# Mutating a nanobody against the anti-sigma F factor antagonist

The target is the anti-sigma F factor antagonist from Bacillota: MNITTSLKRGVLLVRVEGELDMHVAAEFRQKVDNALETSGVQNVLFNLQGVNFIDSSGLGVLLGRYKKISGLGGVMSATQIQPQVSQIFELSGLLKIIKLYHSEKEALECL

The starting nanobody, numbered sequentially along its chain: QVQLQESGGGLVQAGGSLRLSCAASGRTGYIFTMGWFRQAPGKEREFVAAIGWVDGSTYDADSVKGRFAISRDNAKNTVYLQMNSLKPEDTAVYYCAAQFSVLDDFTVGSVSYWGQGTQVTVSS

In silico complex, binder last:
């Protein structure tokens, strides 16, 4: 799994590639939390274009990040989600707490 | 797509113990919460206990608190309900339940899949 972080227009942009499951949950949490701490920003955009698989452990990691970001007063958002992952987000109810955008550009204009 | 199979029910005298098991099969990778409900004759199905599939957190109904303990074995996709100090009031069909939603409370209306149920009868 590859995770990159960057700052754009006051938003923490996190790009993720690979499978989001129990094997990567700790690395994902640590990278996102470290980037939030060092950047001081509150809004996060996940680009999930490279995510081809997610299970309940991955959903739990995302929920945990939502709770942390919300605790800071920020917004958790995502973009470019593959259709099969988007269906899982809907079934789990995660779409009720994550704002979806069609592209990074669209998201950065709204955040 | 998820099948839930209960076992361990039966007849026991008041004060006794039983351990229920529920094995999940199929597309279990999306399960977020599992637990138990029960339904006595003439009553509505009621919550008994739940466990978070990922974080292991547990919740118990007040009527069973201190007497029942829910646990899990993730390697076997199985949850257990240890029932101690059983009372005649605990007589019911016990249903295993699984929920996909990460946000909803664990209620009859939010459960995604049900088991067939296992009878527990507590004699006085």
């Amino acid at each position: 799994m590859n995770i990159t972080t960057s700052l754009k227009r006051g938003v923490l942009l996190v790009r993720v590639e690979g499978e989001l499951d129990m094997h990567v949950a700790a690395e994902f949490r640590q990278k996102v939390d470290n980037a939030l701490e060092t950047s001081g920003v509150q809004n996060v955009l996940f680009n999930l274009q490279g995510v081809n698989f997610i299970d309940s452990s991955g959903l739990g990691v995302l929920l945990g990040r939502y709770k942390k970001i919300s605790g800071l007063g920020g917004v958790m958002s995502a973009t470019q989600i593959q259709p099969q992952v988007s269906q899982i987000f809907e079934l789990s109810g995660l779409l009720k707490i994550i704002k979806l955008y069609h592209s990074e550009k669209e998201a950065l204009e709204c955040l | 797509q998820v099948q839930l199979q209960e076992s361990g029910g039966g007849l026991v005298q008041a004060g006794g113990s039983l351990r229920l098991s529920c094995a999940a099969s199929g597309r279990t990778g999306y399960i977020f919460t599992m637990g138990w409900f029960r339904q006595a004759p003439g009553k509505e199905r009621e919550f008994v206990a739940a466990i978070g599939w990922v974080d292991g957190s547990t919740y118990d109904a007040d009527s069973v608190k201190g007497r029942f303990a829910i646990s899990r074995d993730n390697a076997k996709n199985t949850v257990y309900l240890q029932m101690n100090s059983l009372k005649p009031e605990d007589t019911a069909v016990y249903y295993c339940a699984a929920q996909f939603s990460v946000l909803d409370d664990f209620t009859v209306g939010s459960v995604s899949y049900w088991g067939q149920g296992t009878q527990v009868t507590v004699s006085s």

All structures and outcomes here come from computation, so they are plausible predictions that no measurement has verified.

## CDR1 and CDR3 against the target's helices

The first mutant changes Y to E at binder position 30 and V to H at position 102. Predicted binding is sharply reduced. In the starting design, our reference, Y30 rests on the target's I88, while V102 touches its S92 and L94 and makes a backbone hydrogen bond with S92. The mutant cannot be placed reliably, perhaps because polar side chains suit these greasy contacts poorly.

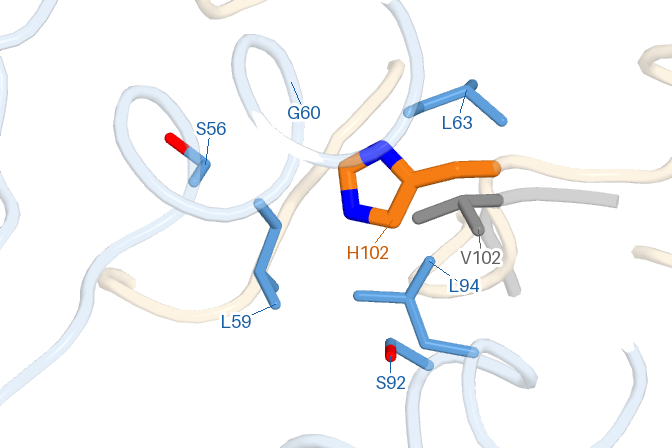
V to H at position 102 near the target's L59, L63, S92 and L94, with the old side chain gray, the new one orange and target residues blue. Dashes in these pictures mark polar contacts in a single prediction; a bond that most other predictions lack is treated as absent in the text.

With F to L at position 32 and D to G at position 104, the binder is predicted to underperform the reference. F32 lies over the target's G60, where the lack of a side chain leaves room for a ring, and D104 forms a salt bridge with the target's K96. Removing the ring or the charge could explain why the mutant's position becomes uncertain.

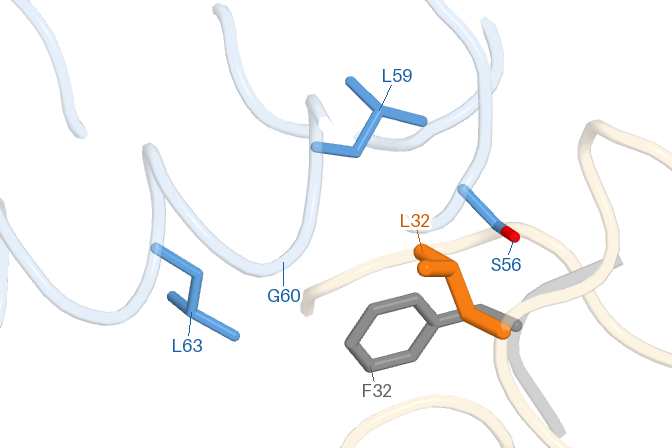
F to L at position 32, with the target's S56, L59, G60 and L63.

Changing G to F at position 29 and Q to L at position 99 seems to hurt in the model. G29 hydrogen-bonds to the target's S56, backbone to backbone, and Q99 has no lasting target contact. With no dependable model of the new complex, the contacts offer no explanation.

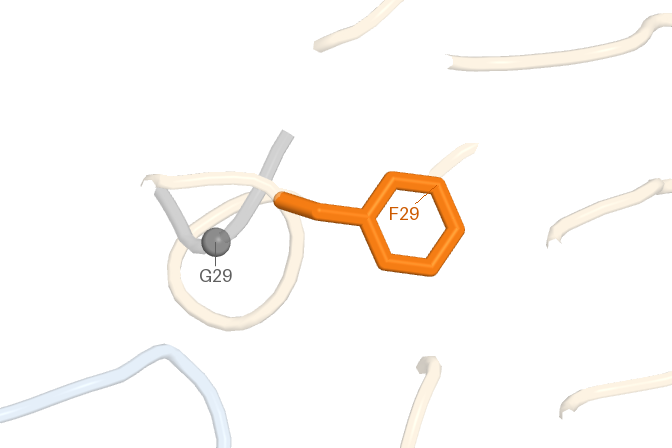
G to F at position 29, with no target residue near enough to draw.

After F to R at position 32 and S to L at position 101, predicted binding falls steeply. A charged side chain replaces the ring over the target's G60, and a bulkier one replaces a serine that only grazes its L91 and S92. No clear binding mode emerges; the cost of burying arginine and crowding by leucine are both possible causes.

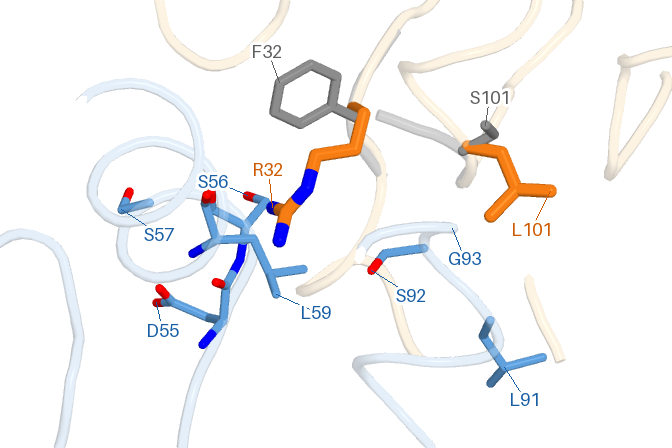
F to R at position 32 and S to L at position 101, overlaid on the reference pose near the target's S56, L59, L91 and S92.

## CDR2 and the CDR3 contact with K96

A mutant carrying V to Y at position 54 and L to M at position 103 is expected to trail the reference. V54, in CDR2, sits against the target's S56 and S57, and L103 against its G93, K96 and I97. The new arrangement is unresolved. Tyrosine may be too large, or flexible methionine a looser fit.

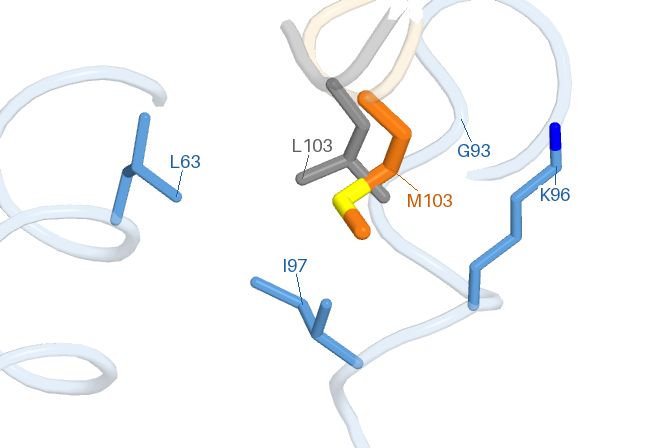
L to M at position 103, with the target's L63, G93, K96 and I97.

Swapping L to A at position 103 and D to Y at position 104 appears to weaken the modelled interaction. Alanine has little of leucine's reach, and tyrosine cannot form aspartate's salt bridge. Both mutations affect contacts with the target's K96, which may be why the binder finds no definite placement.

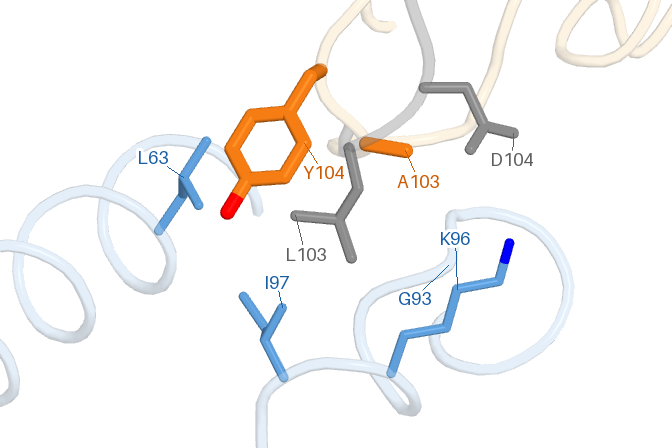
L to A at position 103 and D to Y at position 104, near the target's G93, K96 and I97.

Predicted binding improves after F to V at position 100 and L to I at position 103. F100 merely brushes the target's L91 and S92, whereas the smaller V100 settles against L91. I103 keeps the contacts with the target's G93 and K96 but gives up I97. Compact, branched side chains may seat CDR3 better, though neither mutation can be credited separately. This mutant becomes the reference.

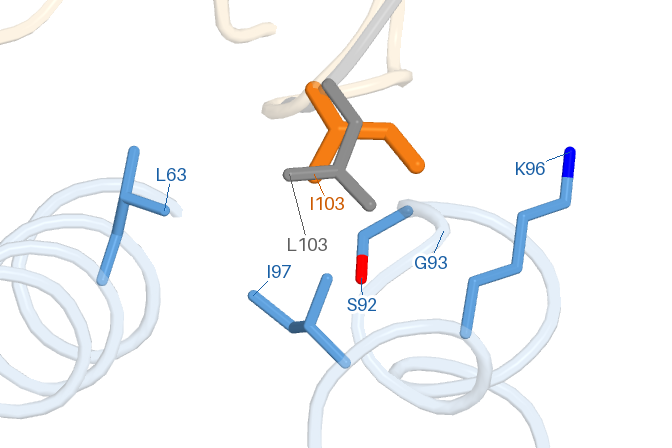
L to I at position 103, with the target's S92, G93, K96 and I97.

## The loops at S56 and G93

With I to Q at position 31 and I to T at position 103, the binder is predicted to fall far behind the reference. I31 hydrogen-bonds through its backbone to the target's S56, and I103 covers its G93 and K96. Both replacements are polar, and the model cannot settle on a complex. Threonine keeps isoleucine's branching but offers less nonpolar surface.

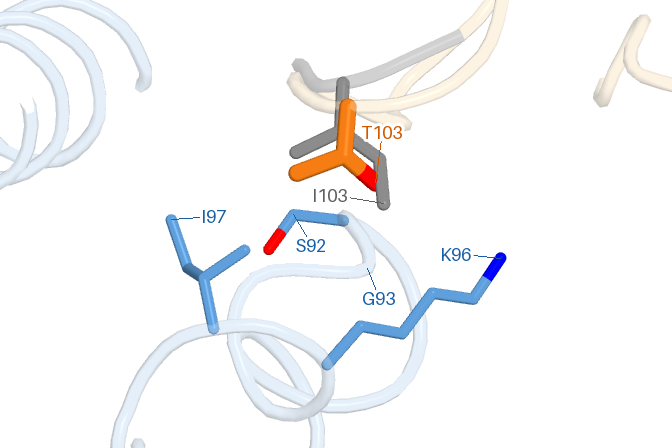
I to T at position 103, with the target's S92, G93, K96 and I97.

The combination of I to L at position 31 and I to N at position 103 seems to hurt badly in the model, leaving no trustworthy pose. Leucine could in principle keep the backbone bond to the target's S56. Asparagine's amide looks a poorer match for G93 and the hydrocarbon stem of K96, but that is an inference.

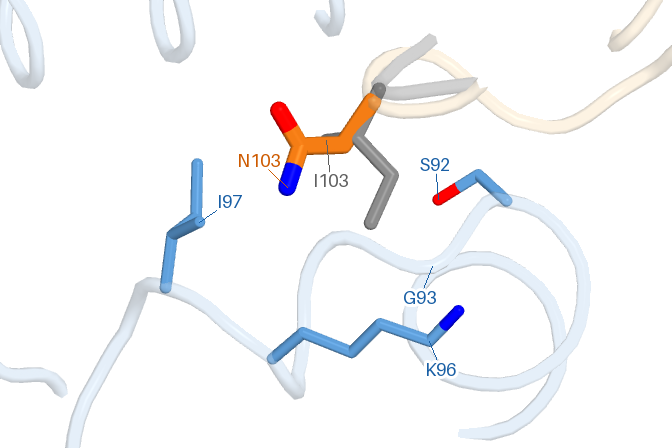
I to N at position 103, with the target's S92, G93, K96 and I97.

Computed binding drops heavily after I to T at position 31 and S to Q at position 101. The mutations alter the residue bonded to the target's S56 and lengthen a side chain close to its S92. The mutant's placement is unclear. Since I31 bonds through its backbone, its side chain may matter indirectly, by shaping CDR1.

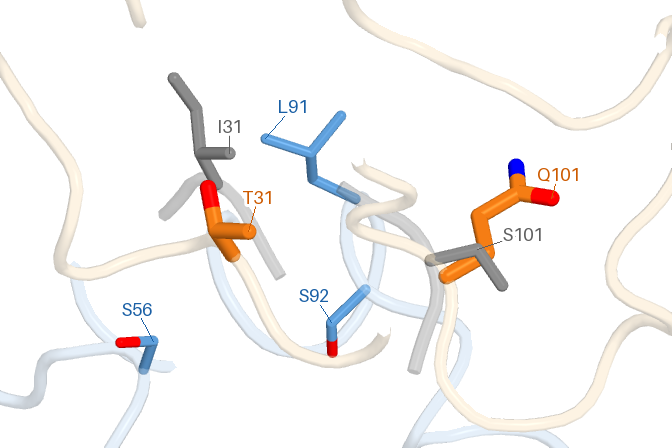
I to T at position 31 and S to Q at position 101, near the target's S56, L91 and S92.

A binder carrying G to F at position 29 and Y to N at position 30 is predicted to outperform the reference. F29 keeps the backbone bond with the target's S56 and lays its ring against F53, D55 and I88. N30 gives up tyrosine's contact with I88 and lightly touches the target's S56 and L59.

The aromatic contact has effectively moved along the loop by one residue. F29 fared worse earlier, alongside Y30 and L99, so it may need the room that N30 leaves, although CDR3 also differs between those mutants. Both mutations join the reference.

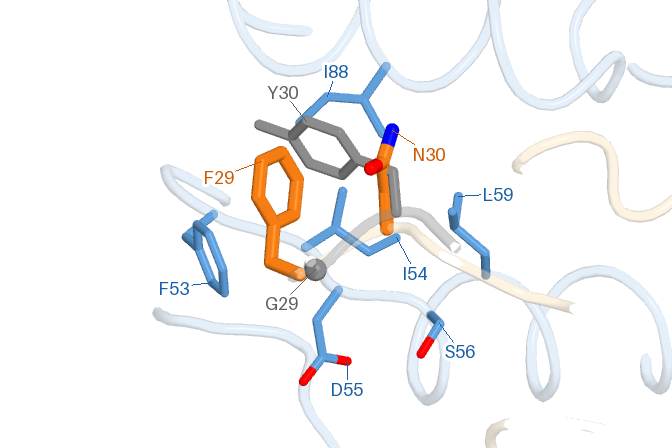
G to F at position 29 and Y to N at position 30, with the target's F53, D55, S56, L59 and I88.

## CDR3 around S92

Changing S to Y at position 101 and I to H at position 103 seems to do major harm to predicted binding. In the current reference, S101 hydrogen-bonds to the backbone of the target's S92, and I103 lies against its G93 and K96. Rings may not fit in their place, and the model offers no convincing alternative arrangement.

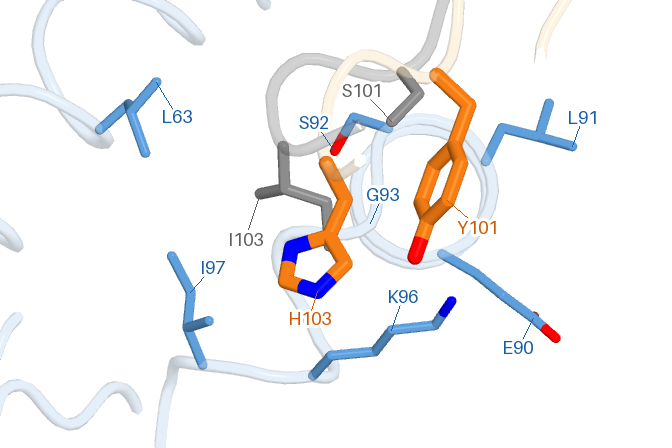
S to Y at position 101 and I to H at position 103, overlaid on the reference pose near the target's L91, S92, G93 and K96.

After V to L at position 102 and I to F at position 103, predicted binding is much weaker. V102 now nestles among the target's L59, L63, S92 and L94, beside I103 on G93 and K96. Both replacements are hydrophobic, yet no reliable complex results, which suggests that shape matters as well as greasiness.

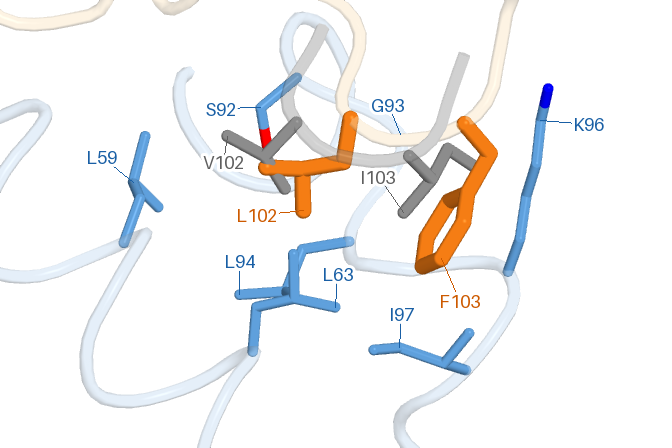
V to L at position 102 and I to F at position 103, with the target's L59, L63, L94 and K96.

With V to S at position 54 and V to I at position 100, the binder is expected to lag far behind the reference. S54 only skims the target's S56, S57 and G60, where valine fits snugly against S56 and S57. I100 still meets the target's L91, but the binder's V102 loses contact with L63. Serine may provide too little support, or the larger I100 may nudge CDR3.

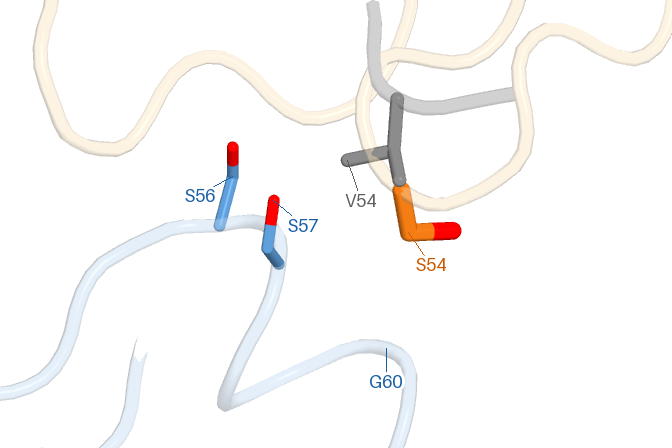
V to S at position 54, with the target's S56, S57 and G60.

## The helical face from S56 to L63

The pairing of F to D at position 29 and F to M at position 32 appears to hurt the modelled binding severely. D29 retains the target's F53 and the backbone bond with S56, but loses D55 and I88; its negative charge may sit poorly near D55. M32 touches the target's S56 and L59 instead of G60. The binder's I31 also loses its bond to S56, and a new contact between I103 and the target's I97 evidently does not compensate.

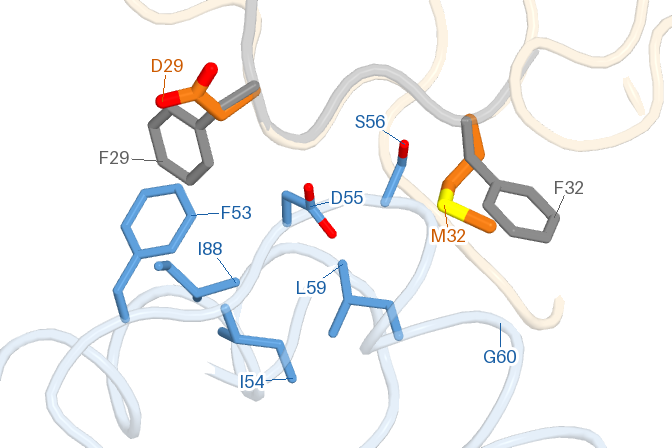
F to D at position 29 and F to M at position 32, with the target's F53, D55, S56, G60 and I88.

Predicted binding strengthens after F to W at position 32 and V to I at position 102. W32 still covers the target's G60 and extends to S56 and L63. I102 keeps all of valine's contacts, including the backbone bond with S92, and the backbones of F29 and N30 gain hydrogen bonds to S56. The larger side chains probably fill this surface more fully, though their contributions cannot be separated. This is the new reference.

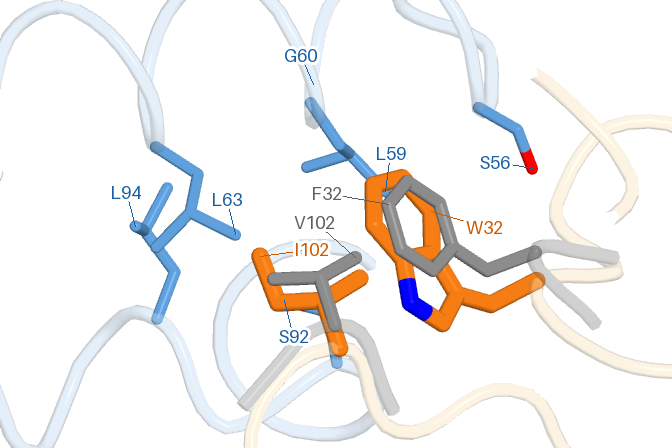
F to W at position 32 and V to I at position 102, with the target's S56, L59, G60, L63 and L94.

A mutant with F to L at position 29 and I to M at position 103 is predicted to underperform the reference by a wide margin. It removes the ring spanning the target's F53, D55 and I88, and the branched side chain on G93 and K96. Its pose is uncertain, again hinting that hydrophobic residues are not interchangeable here.

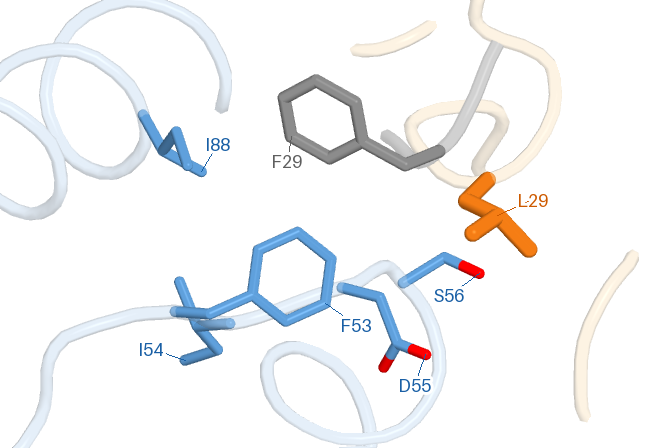
F to L at position 29, with the target's F53, I54, D55, S56 and I88.

Changing I to E at position 102 and I to V at position 103 seems very damaging in the model. The mutant cannot be positioned with confidence. Glutamate would bring a charge among the target's L59, L63 and L94, a likely penalty, although the shorter valine could also loosen contact with G93 and K96.

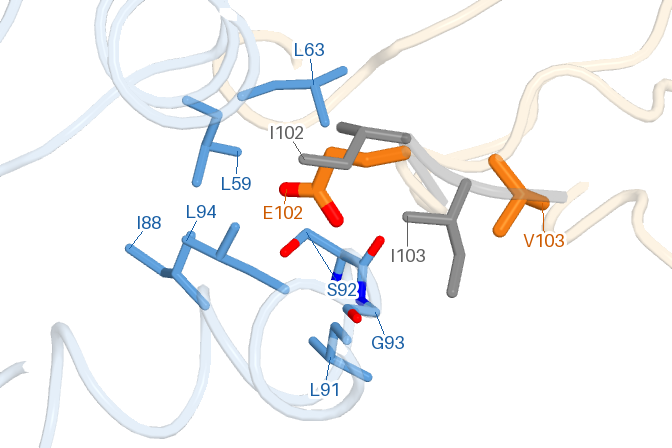
I to E at position 102 and I to V at position 103, overlaid on the reference pose near the target's L59, L63, G93 and L94.

## What this target wants from a binder

The best design carries F29, N30, W32, V100, I102 and I103. It has a confidently modelled interface and is predicted to bind far better than the starting nanobody: QVQLQESGGGLVQAGGSLRLSCAASGRTFNIWTMGWFRQAPGKEREFVAAIGWVDGSTYDADSVKGRFAISRDNAKNTVYLQMNSLKPEDTAVYYCAAQVSIIDDFTVGSVSYWGQGTQVTVSS

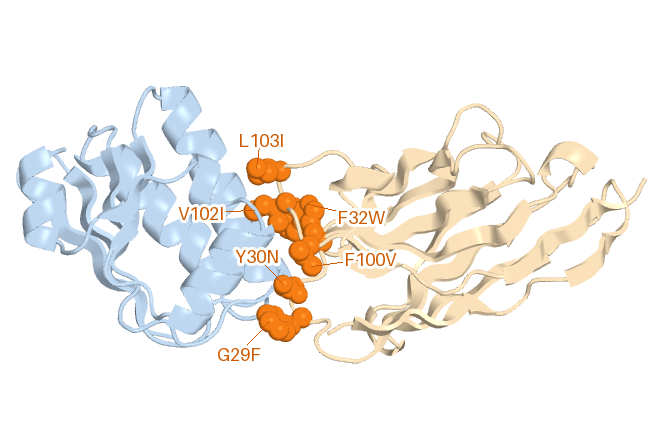
The whole final complex, with the target pale blue, the binder pale orange and side chains that differ from the start as orange spheres.

In CDR1, the predictions favor an aromatic ring at position 29 against the target's F53, D55 and I88, paired with the smaller N30, and a broad ring at position 32 over G60 and L63. The backbone of binder residues 29 to 31 hydrogen-bonds to the target's S56, with isoleucine preferred at 31. In CDR2, compact V54 rests on the same helix.

In CDR3, they favor hydrophobic side chains that branch close to the backbone: V100 on the target's L91, I102 among L59, L63 and L94 with a backbone bond to S92, and I103 on G93 and K96. The binder keeps D104, but its original salt bridge is not among the final contacts.

The predictions disfavor charges at positions 29, 32 and 102, bulk at 101, polar or aromatic residues at 103, and either serine or tyrosine at 54. Because every mutant combines two mutations, these preferences for individual positions remain inferences.